Editing an antibody Fv against a glutathione S-transferase domain

The target was the N-terminal domain of a glutathione S-transferase from Coriobacteriales: MANFDDLKLYVLPGCPFCAKVDAFLDEHDIQIEHLDVTQGTNGDDLVRIGGKRQCPCLLIDGKPMYESGDIIDYLAGRIGADAPKHEGGGACHFVPGGGHVCD

The starting Fv, numbered sequentially along each chain, was: VH: EVQLVESGGGLVQPGGSLRLSCAASGFTFSSRAMSWVRQAPGKGLEWVANINYDGSKKYYLDSLKGRFTISRDNAKNSLYLQMNSLRAEDTAVYYCARGFPYLPGVFRPWGQGTLVTVSS VL: DIQMTQSPSSLSASVGDRVTITCRASQGISFQLAWYQQKPGKAPKLLLYAAFFLQSGVPSRFSGSGSGTDFTLTISSLQPEDFATYYCQQYNSFPWTFGQGTKVEIK

In silico complex, binder last:
Amino acid sequence: MANFDDLKLYVLPGCPFCAKVDAFLDEHDIQIEHLDVTQGTNGDDLVRIGGKRQCPCLLIDGKPMYESGDIIDYLAGRIGADAPKHEGGGACHFVPGGGHVCD
Amino acid sequence: EVQLVESGGGLVQPGGSLRLSCAASGFTFSSRAMSWVRQAPGKGLEWVANINYDGSKKYYLDSLKGRFTISRDNAKNSLYLQMNSLRAEDTAVYYCARGFPYLPGVFRPWGQGTLVTVSS
Amino acid sequence: DIQMTQSPSSLSASVGDRVTITCRASQGISFQLAWYQQKPGKAPKLLLYAAFFLQSGVPSRFSGSGSGTDFTLTISSLQPEDFATYYCQQYNSFPWTFGQGTKVEIK
């Protein structure tokens, strides 16, 4: 069983691309800390760390990786699994005060 | 080989009680939210209750509050549904279902279900 | 509570047909919709999540679309193993609710 304490995932509720990463976590029984960008200072922290108001974003020892496809490829490589076929990555962009647009 | 196996169903009279169990294997049970979903014969699916990974938060269909109690024993990899004051409309197949780790309302897998019949 | 309404309640179709099932939410649920397939005597099986992403192992003839309140499940070329009942389900808010189901029967 692999340990993922070095990983944190910024997510936006309702984002389908966040859900796509979560489906990969489900399939492989992976547990990663989730940070909801609508809670506390998480959204502002993500912008400070990664530079974009965009989810999903995986922190790898604090280093940001955006885009669901890249995140899934990284996780697949980490656990020694074949990357699932995907038709490109995607993301949702959130704004202060709520609302979001998905690619 | 993720498996969920329900047990404890059977025939019970109105006003009676029954405790359903769901034995889990093949995954880290203590990291997943779990639900009960029921289906009356010939009818659709109805979500009954959800319990988060450590049992600290429980949610119920409002019409069942006070009669049904969801619980879990993470040391035994088991989910439970205590059903009290049973009524004819509670007759259904009861499924246990595992939530996605971070989307607990998306269910995969489901058990094969256990039939509860409430009849005089 | 968010009511989920499916159309049609049942349909008859032949192998090879394109089948479209709709699901309407009484309130906006963004993309927080799952689709399940259930065969008689069997447990439901997850087909799609987030309105349009296929669960691993689900054939590509299944697709989903929609957001907000109006959603569609499409089977592009119906196969013999696709005769089943299909349910949509919102996971936006408690209580999580299912549509009443759509039974797809062989013609």
């Amino acid at each position: 069983m692999a340990n993922f304490d070095d990983l944190k995932l910024y997510v936006l509720p309702g984002c389908p691309f966040c859900a796509k990463v979560d489906a990969f976590l489900d399939e492989h029984d992976i547990q990663i800390e989730h940070l909801d960008v609508t809670q506390g200072t998480n959204g502002d922290d993500l912008v400070r760390i990664g530079g974009k108001r965009q989810c999903p974003c995986l922190l790898i020892d604090g280093k940001p990786m955006y885009e669901s496809g890249d995140i899934i490829d990284y996780l697949a490589g980490r656990i020694g699994a074949d990357a699932p076929k995907h038709e490109g990555g995607g993301a949702c962009h959130f704004v202060p005060g709520g609302g979001h647009v998905c690619d | 080989e993720v498996q969920l196996v329900e047990s404890g169903g059977g025939l019970v009279q109105p006003g009676g009680s029954l405790r359903l169990s769901c034995a889990a294997s093949g995954f880290t049970f203590s990291s997943r939210a779990m639900s009960w979903v029921r289906q009356a014969p010939g009818k659709g699916l109805e979500w009954v209750a959800n319990i988060n990974y450590d049992g600290s938060k429980k949610y119920y269909l409002d019409s069942l509050k006070g009669r049904f109690t969801i619980s879990r024993d993470n040391a035994k990899n088991s989910l439970y549904l205590q059903m009290n004051s049973l009524r004819a409309e509670d007759t259904a197949v009861y499924y246990c279902a595992r939530g996605f780790p971070y989307l607990p309302g998306v269910f995969r897998p489901w058990g094969q279900g256990t039939l509860v019949t409430v009849s005089s | 509570d968010i009511q989920m309404t499916q159309s049609p309640s049942s349909l008859s179709a032949s192998v090879g047909d394109r089948v479209t099932i709709t699901c309407r939410a009484s309130q906006g649920i963004s993309f927080q919709l799952a689709w399940y397939q259930q065969k008689p005597g069997k447990a439901p099986k997850l087909l799609l999540y987030a309105a349009f992403f296929l669960q691993s192992g689900v054939p590509s003839r299944f697709s989903g679309s929609g957001s907000g309140t109006d959603f569609t499940l499409t089977i592009s070329s119906l196969q013999p193993e696709d005769f089943a009942t299909y349910y949509c389900q919102q996971y936006n808010s408690f209580p999580w609710t299912f549509g009443q189901g759509t039974k797809v029967e062989i013609k």

All structures and effects on binding were computed, not measured, and reflect a prediction model's assessment of the interface.

The first trial combined VH F100L and VH L103I, after which the predicted interface was far less stable. In the starting design, VH F100 had rested against target A23 and D26, and VH L103 against A19 and D22 of the same helix. The variant could not be placed reliably on the target. Hydrophobic character alone was apparently insufficient, although neither edit could be blamed individually. The starting design remained the parent.

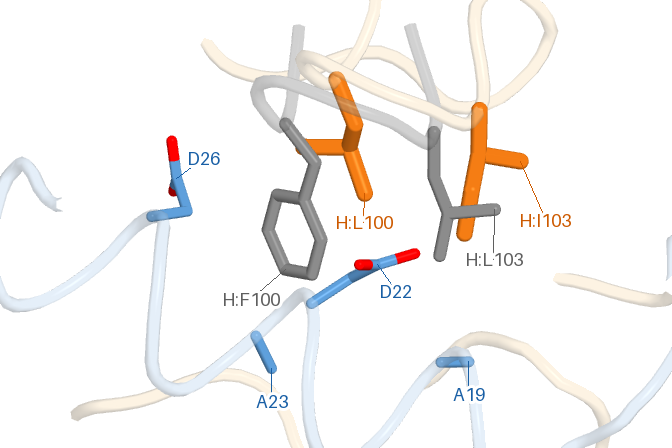
VH L103I and F100L near target A19, D22, A23 and D26, with old side chains in gray, new ones in orange and target residues in blue. The close-ups each come from a single predicted structure, whose polar contacts are dashed; the text follows the consensus of the predictions, so the two can differ.

Against the parent, a variant with VH T28G and VL Y49F roughly tied on predicted affinity. Glycine gave up the threonine's side-chain hydrogen bond to target D29 but kept the backbone one, while phenylalanine covered target A19, K20 and A23 as tyrosine had. Neither hydroxyl appeared essential, and the parent was retained.

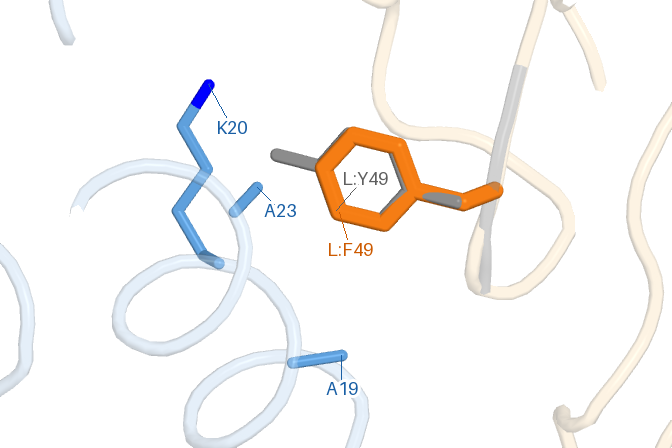
VL Y49F beside target A19, K20 and A23.

The third trial compared VL F94A with the parent, and the computed outcome was positive for binding. Neither side chain at this CDR-L3 position touched the target consistently, so the contacts did not explain the gain. The edit was carried forward.

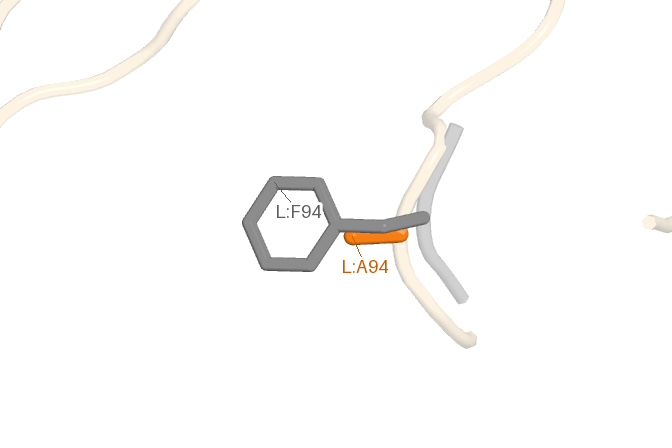
VL F94A, with no target residue close enough to be drawn.

When the binder took on VH R32Y, the predicted result was a loss of binding. Arginine had formed salt bridges with target D26 and D29 and a hydrogen bond to the D26 backbone. Tyrosine offered only a hydrogen bond to D29, and VH L103 lost its contact with target D22. The bulky neutral ring may have surrendered the hold on this acidic patch without enough compensation. The edit was discarded.

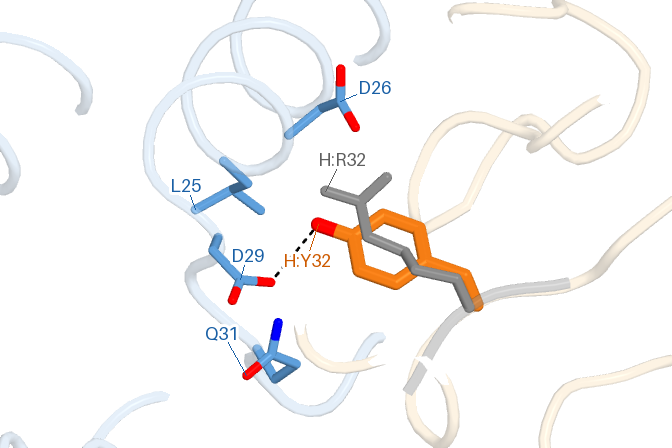
VH R32Y beside target L25, D26, D29 and Q31.

The VL F31Y variant gave approximate parity in predicted affinity. Either ring lay against target P16 and C102, and the added hydroxyl found no new partner. The parent stayed unchanged.

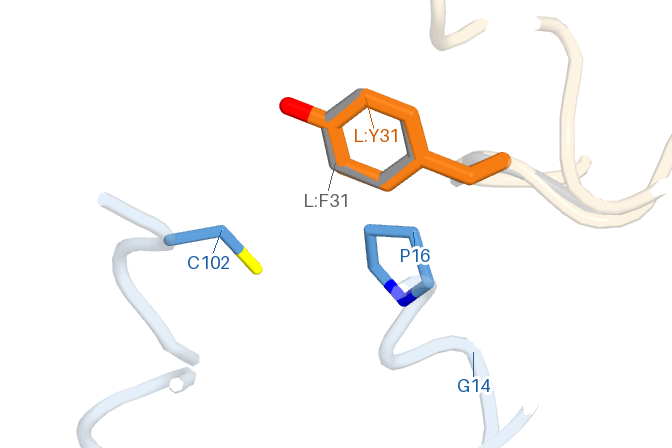
VL F31Y beside target G14, P16 and C102.

The VL S56W variant was expected to bind about as tightly as the parent. Serine and tryptophan both merely grazed target E27, suggesting a tolerant position at the rim. Elsewhere, VH Y102 gained contact with target D22 and VH R108 formed a salt bridge with target E27, but without evident benefit, and the edit was not kept.

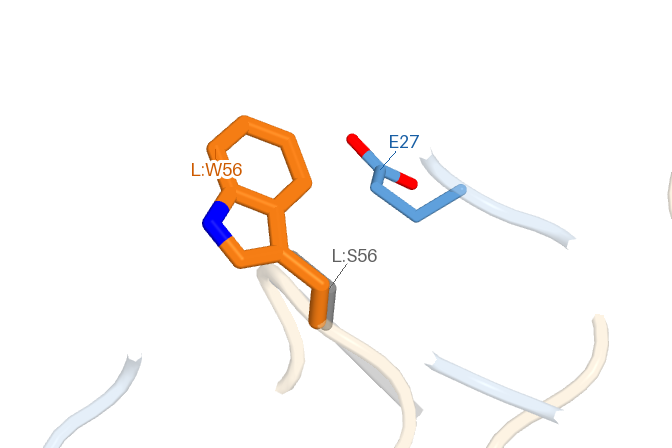
VL S56W beside target E27.

After VH S31H, the modelled interface was more stable. In the parent, serine had simply rested against target Q31, whereas histidine both touched it and formed a hydrogen bond. VH Y102 also gained contact with target D22. A longer polar side chain plausibly reached the glutamine amide more easily. The edit joined VL F94A in the parent.

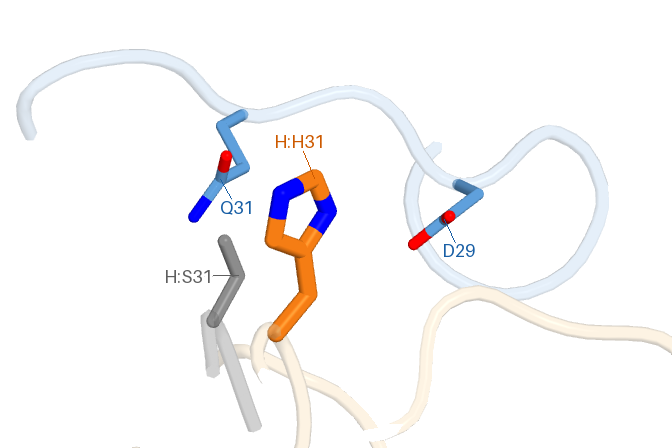
VH S31H beside target D29 and Q31.

Against this parent, VL Q32Y lost on predicted affinity. Tyrosine preserved the glutamine's packing and hydrogen bond at the backbone of target G14, so the differences lay elsewhere. VH H31 gained a hydrogen bond to target D29 and VH L103 reached target A23, but VH T28 lost its hydrogen bond to D29 and VH R32 its salt bridges with target D26 and D29. The larger ring may have shifted how the whole Fv sat, and it was dropped.

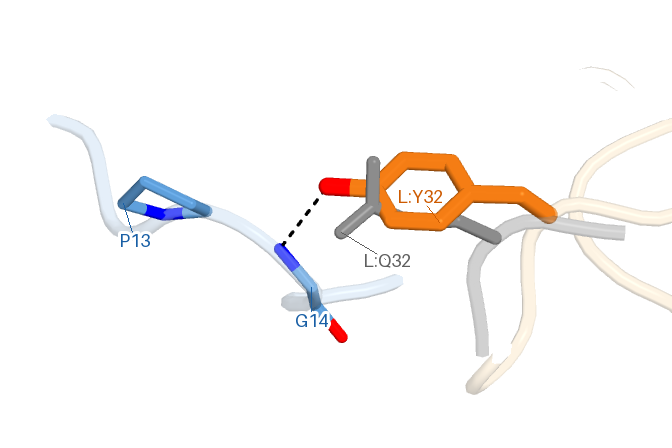
VL Q32Y beside target P13 and G14.

The ninth trial paired VH F100L with VL F53R, and the computed outcome was strongly negative for binding. The pair removed the rings that had covered target A23 and D26 from VH, and target P16, F17 and K20 from VL. No reliable bound arrangement emerged. Arginine near K20 could have been repelled, but VH F100L had also featured in the first trial's loss, and the effects could not be separated. Neither edit was kept.

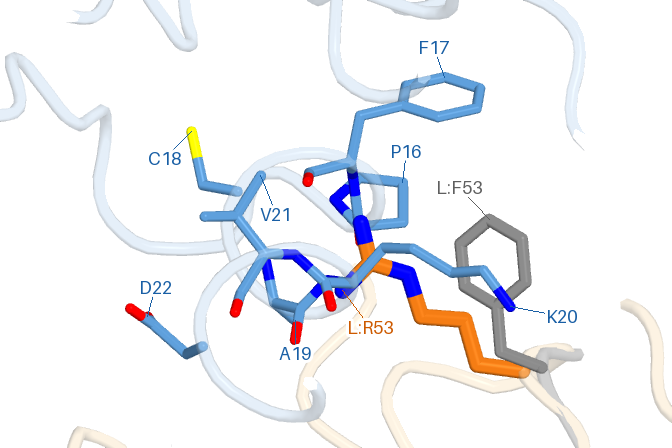
VL F53R, laid onto the earlier design's pose, beside target residues P16 through D22.

When the binder took on VH P101I and VL A50D, the predicted result was a large loss of binding. Isoleucine replaced the proline's packing against target D26 with a backbone hydrogen bond and touched target D29, to which VH H31 gained a hydrogen bond. Aspartate kept the alanine's contact with target P16 and reached A19, but VL Y49 lost target A19 and K20, and VH R98 lost its salt bridge with D26. A charge crowded against a nonpolar patch was a plausible, unisolated cause. Both edits were discarded.

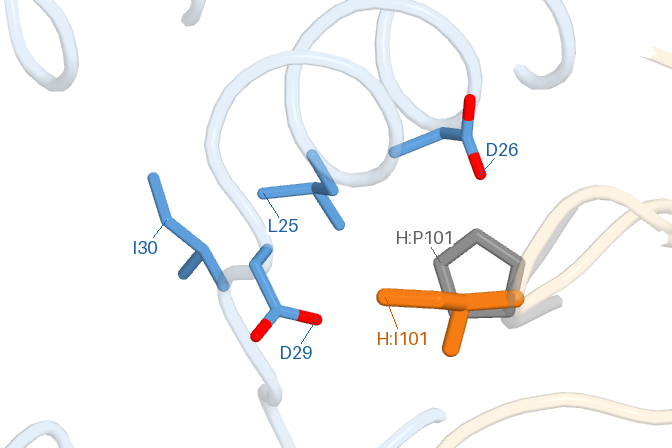
VH P101I beside target L25, D26, D29 and I30.

The VH H31N variant showed near parity in predicted affinity. Asparagine reproduced the histidine's packing and hydrogen bond with target Q31, while VH P101 gained contact with target L25. This suggested that polar reach mattered more than the ring. Histidine stayed in the parent.

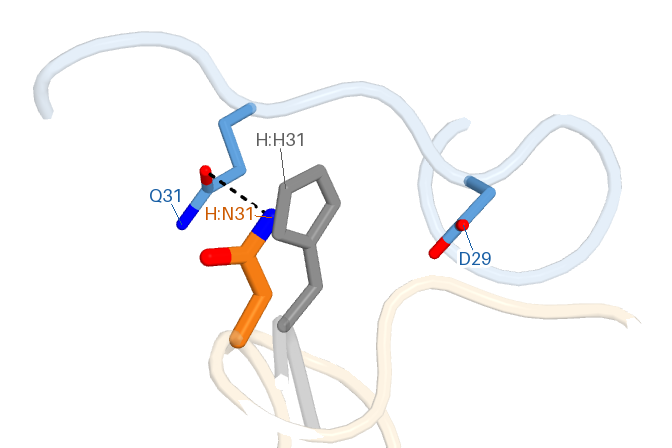
VH H31N beside target D29 and Q31.

With VH P101K, the binder was expected to hold the target about as tightly as before. Where proline had leaned on target D26, lysine made a backbone hydrogen bond to it, touched target D29 and I30, and formed a salt bridge with D29. Losses in CDR-H1 may have offset these gains: VH T28 and R32 gave up hydrogen bonds to target D29 and D26, respectively, and VH H31 its packing against target Q31. The edit was not adopted.

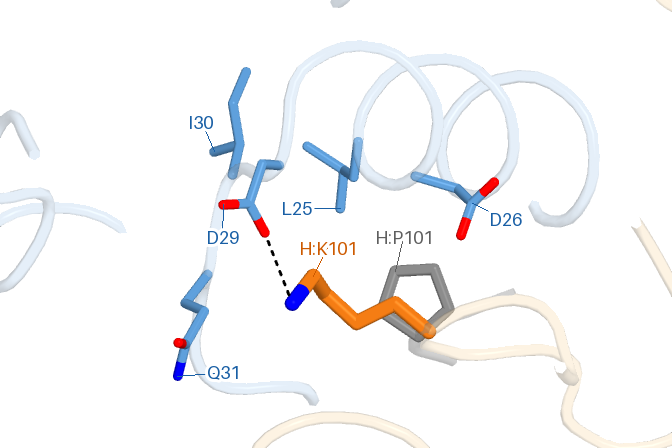
VH P101K beside target L25, D26, D29, I30 and Q31.

After VH R32H together with VH P101R, the predicted interface was more stable. Histidine only brushed target D26, forfeiting the former salt bridges and hydrogen bond. The new arginine, however, bonded to D26 through its backbone and to target Q31 through its side chain, and VH H31 gained a hydrogen bond to target D29. These bonds may have supplied the compensation that VH R32Y lacked, although neither edit was tested alone. Both entered the parent.

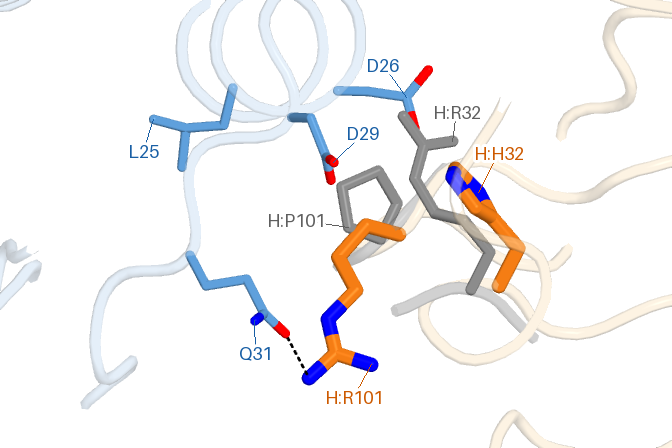
VH P101R and R32H beside target L25, D26, D29 and Q31.

Against the new parent, VH L103Y lost heavily on predicted affinity. Tyrosine retained the leucine's contacts with target A19 and D22 and added hydrogen bonds to both, while VH R101 gained packing against target Q31. The contacts therefore did not explain the loss, though fitting a large polar ring against the helix may have been costly. Leucine was retained.

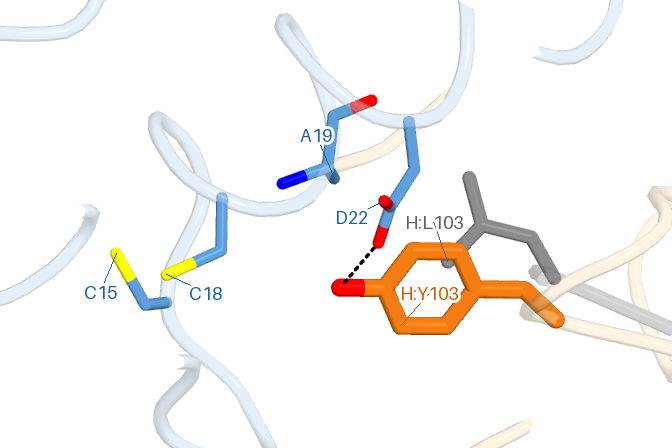
VH L103Y beside target C15, C18, A19 and D22.

The fifteenth trial combined VH G99M with VH L103Y, and the computed outcome was strongly negative. Glycine had lightly touched target D26, whereas methionine made no lasting contact. Tyrosine extended the leucine's footprint to target C18, but VH R101 lost its backbone hydrogen bond to D26. Methionine thus failed to rescue the tyrosine, and the pair was dropped.

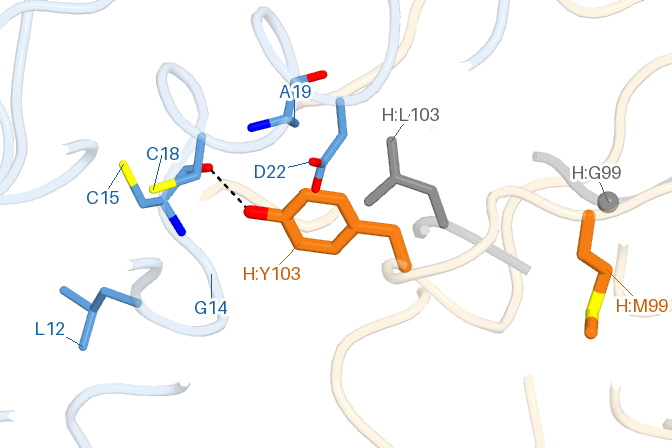
VH L103Y and G99M near target L12, G14, C15, C18, A19 and D22.

When the binder took on VH Y102T and VH L103Y, the predicted result was again a large loss. VH Y102 had spanned target D22, L25, Q31 and H34 and bonded to the I32 backbone; threonine reached only D22 and H34, albeit with hydrogen bonds. VH Y103 added contacts with target C18 and the L12 backbone, but VH H31, F100 and R101 lost interactions with target D29, D26 and Q31, respectively. Since VH L103Y was damaging alone, the threonine's share remained uncertain. Neither edit was kept.

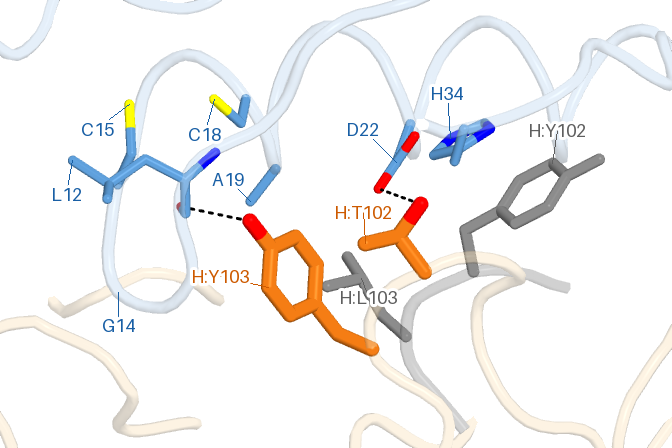
VH Y102T and L103Y near target L12, C18, A19, D22 and H34.

The VL Y49F variant, now tested alone, gave approximate parity in predicted affinity. Both rings covered target A19, K20 and A23, again suggesting that the hydroxyl was dispensable. The parent was unchanged.

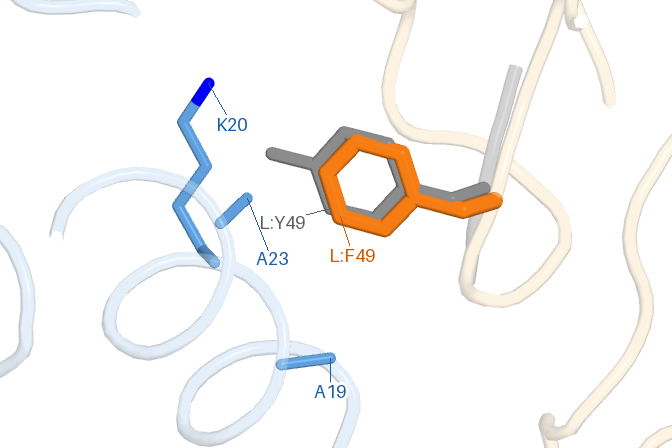
VL Y49F beside target A19, K20 and A23.

The best design carried VH S31H, R32H and P101R with VL F94A. Its interface was modelled with confidence, and its predicted binding was far better than that of the starting Fv.

Its sequence was: VH: EVQLVESGGGLVQPGGSLRLSCAASGFTFSHHAMSWVRQAPGKGLEWVANINYDGSKKYYLDSLKGRFTISRDNAKNSLYLQMNSLRAEDTAVYYCARGFRYLPGVFRPWGQGTLVTVSS VL: DIQMTQSPSSLSASVGDRVTITCRASQGISFQLAWYQQKPGKAPKLLLYAAFFLQSGVPSRFSGSGSGTDFTLTISSLQPEDFATYYCQQYNSAPWTFGQGTKVEIK

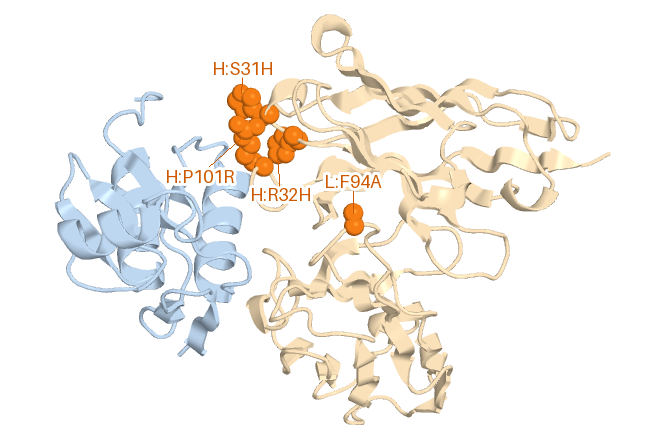
The whole final complex, with the target in pale blue, the binder in pale orange and side chains that differ from the start as orange spheres.

Overall, the predictions favored a binder that covered the target helix from P16 to D26 with aromatic and nonpolar side chains. VH F100, Y102 and L103 carried one part of this interface, with leucine clearly preferred to tyrosine at VH 103; the two rings were replaced only in paired edits. VL F31, A50, F52 and F53 surrounded target P16, with VL Y49 further along the helix, and either phenylalanine or tyrosine served at VL 31 and 49. At the polar edge formed by target D26, D29 and Q31, the predictions favored hydrogen bonding from histidine or asparagine at VH 31, and from arginine at VH 101 paired with histidine at VH 32. Alanine at VL 94 helped without steady contact.

The predictions disfavored tyrosine at VH 32, VH 103 and VL 32, as well as the combinations that removed the VH F100 ring or placed a charge at VL 50 or 53. Additional contacts alone were a poor guide to predicted affinity, and each edit had to be judged across the whole interface.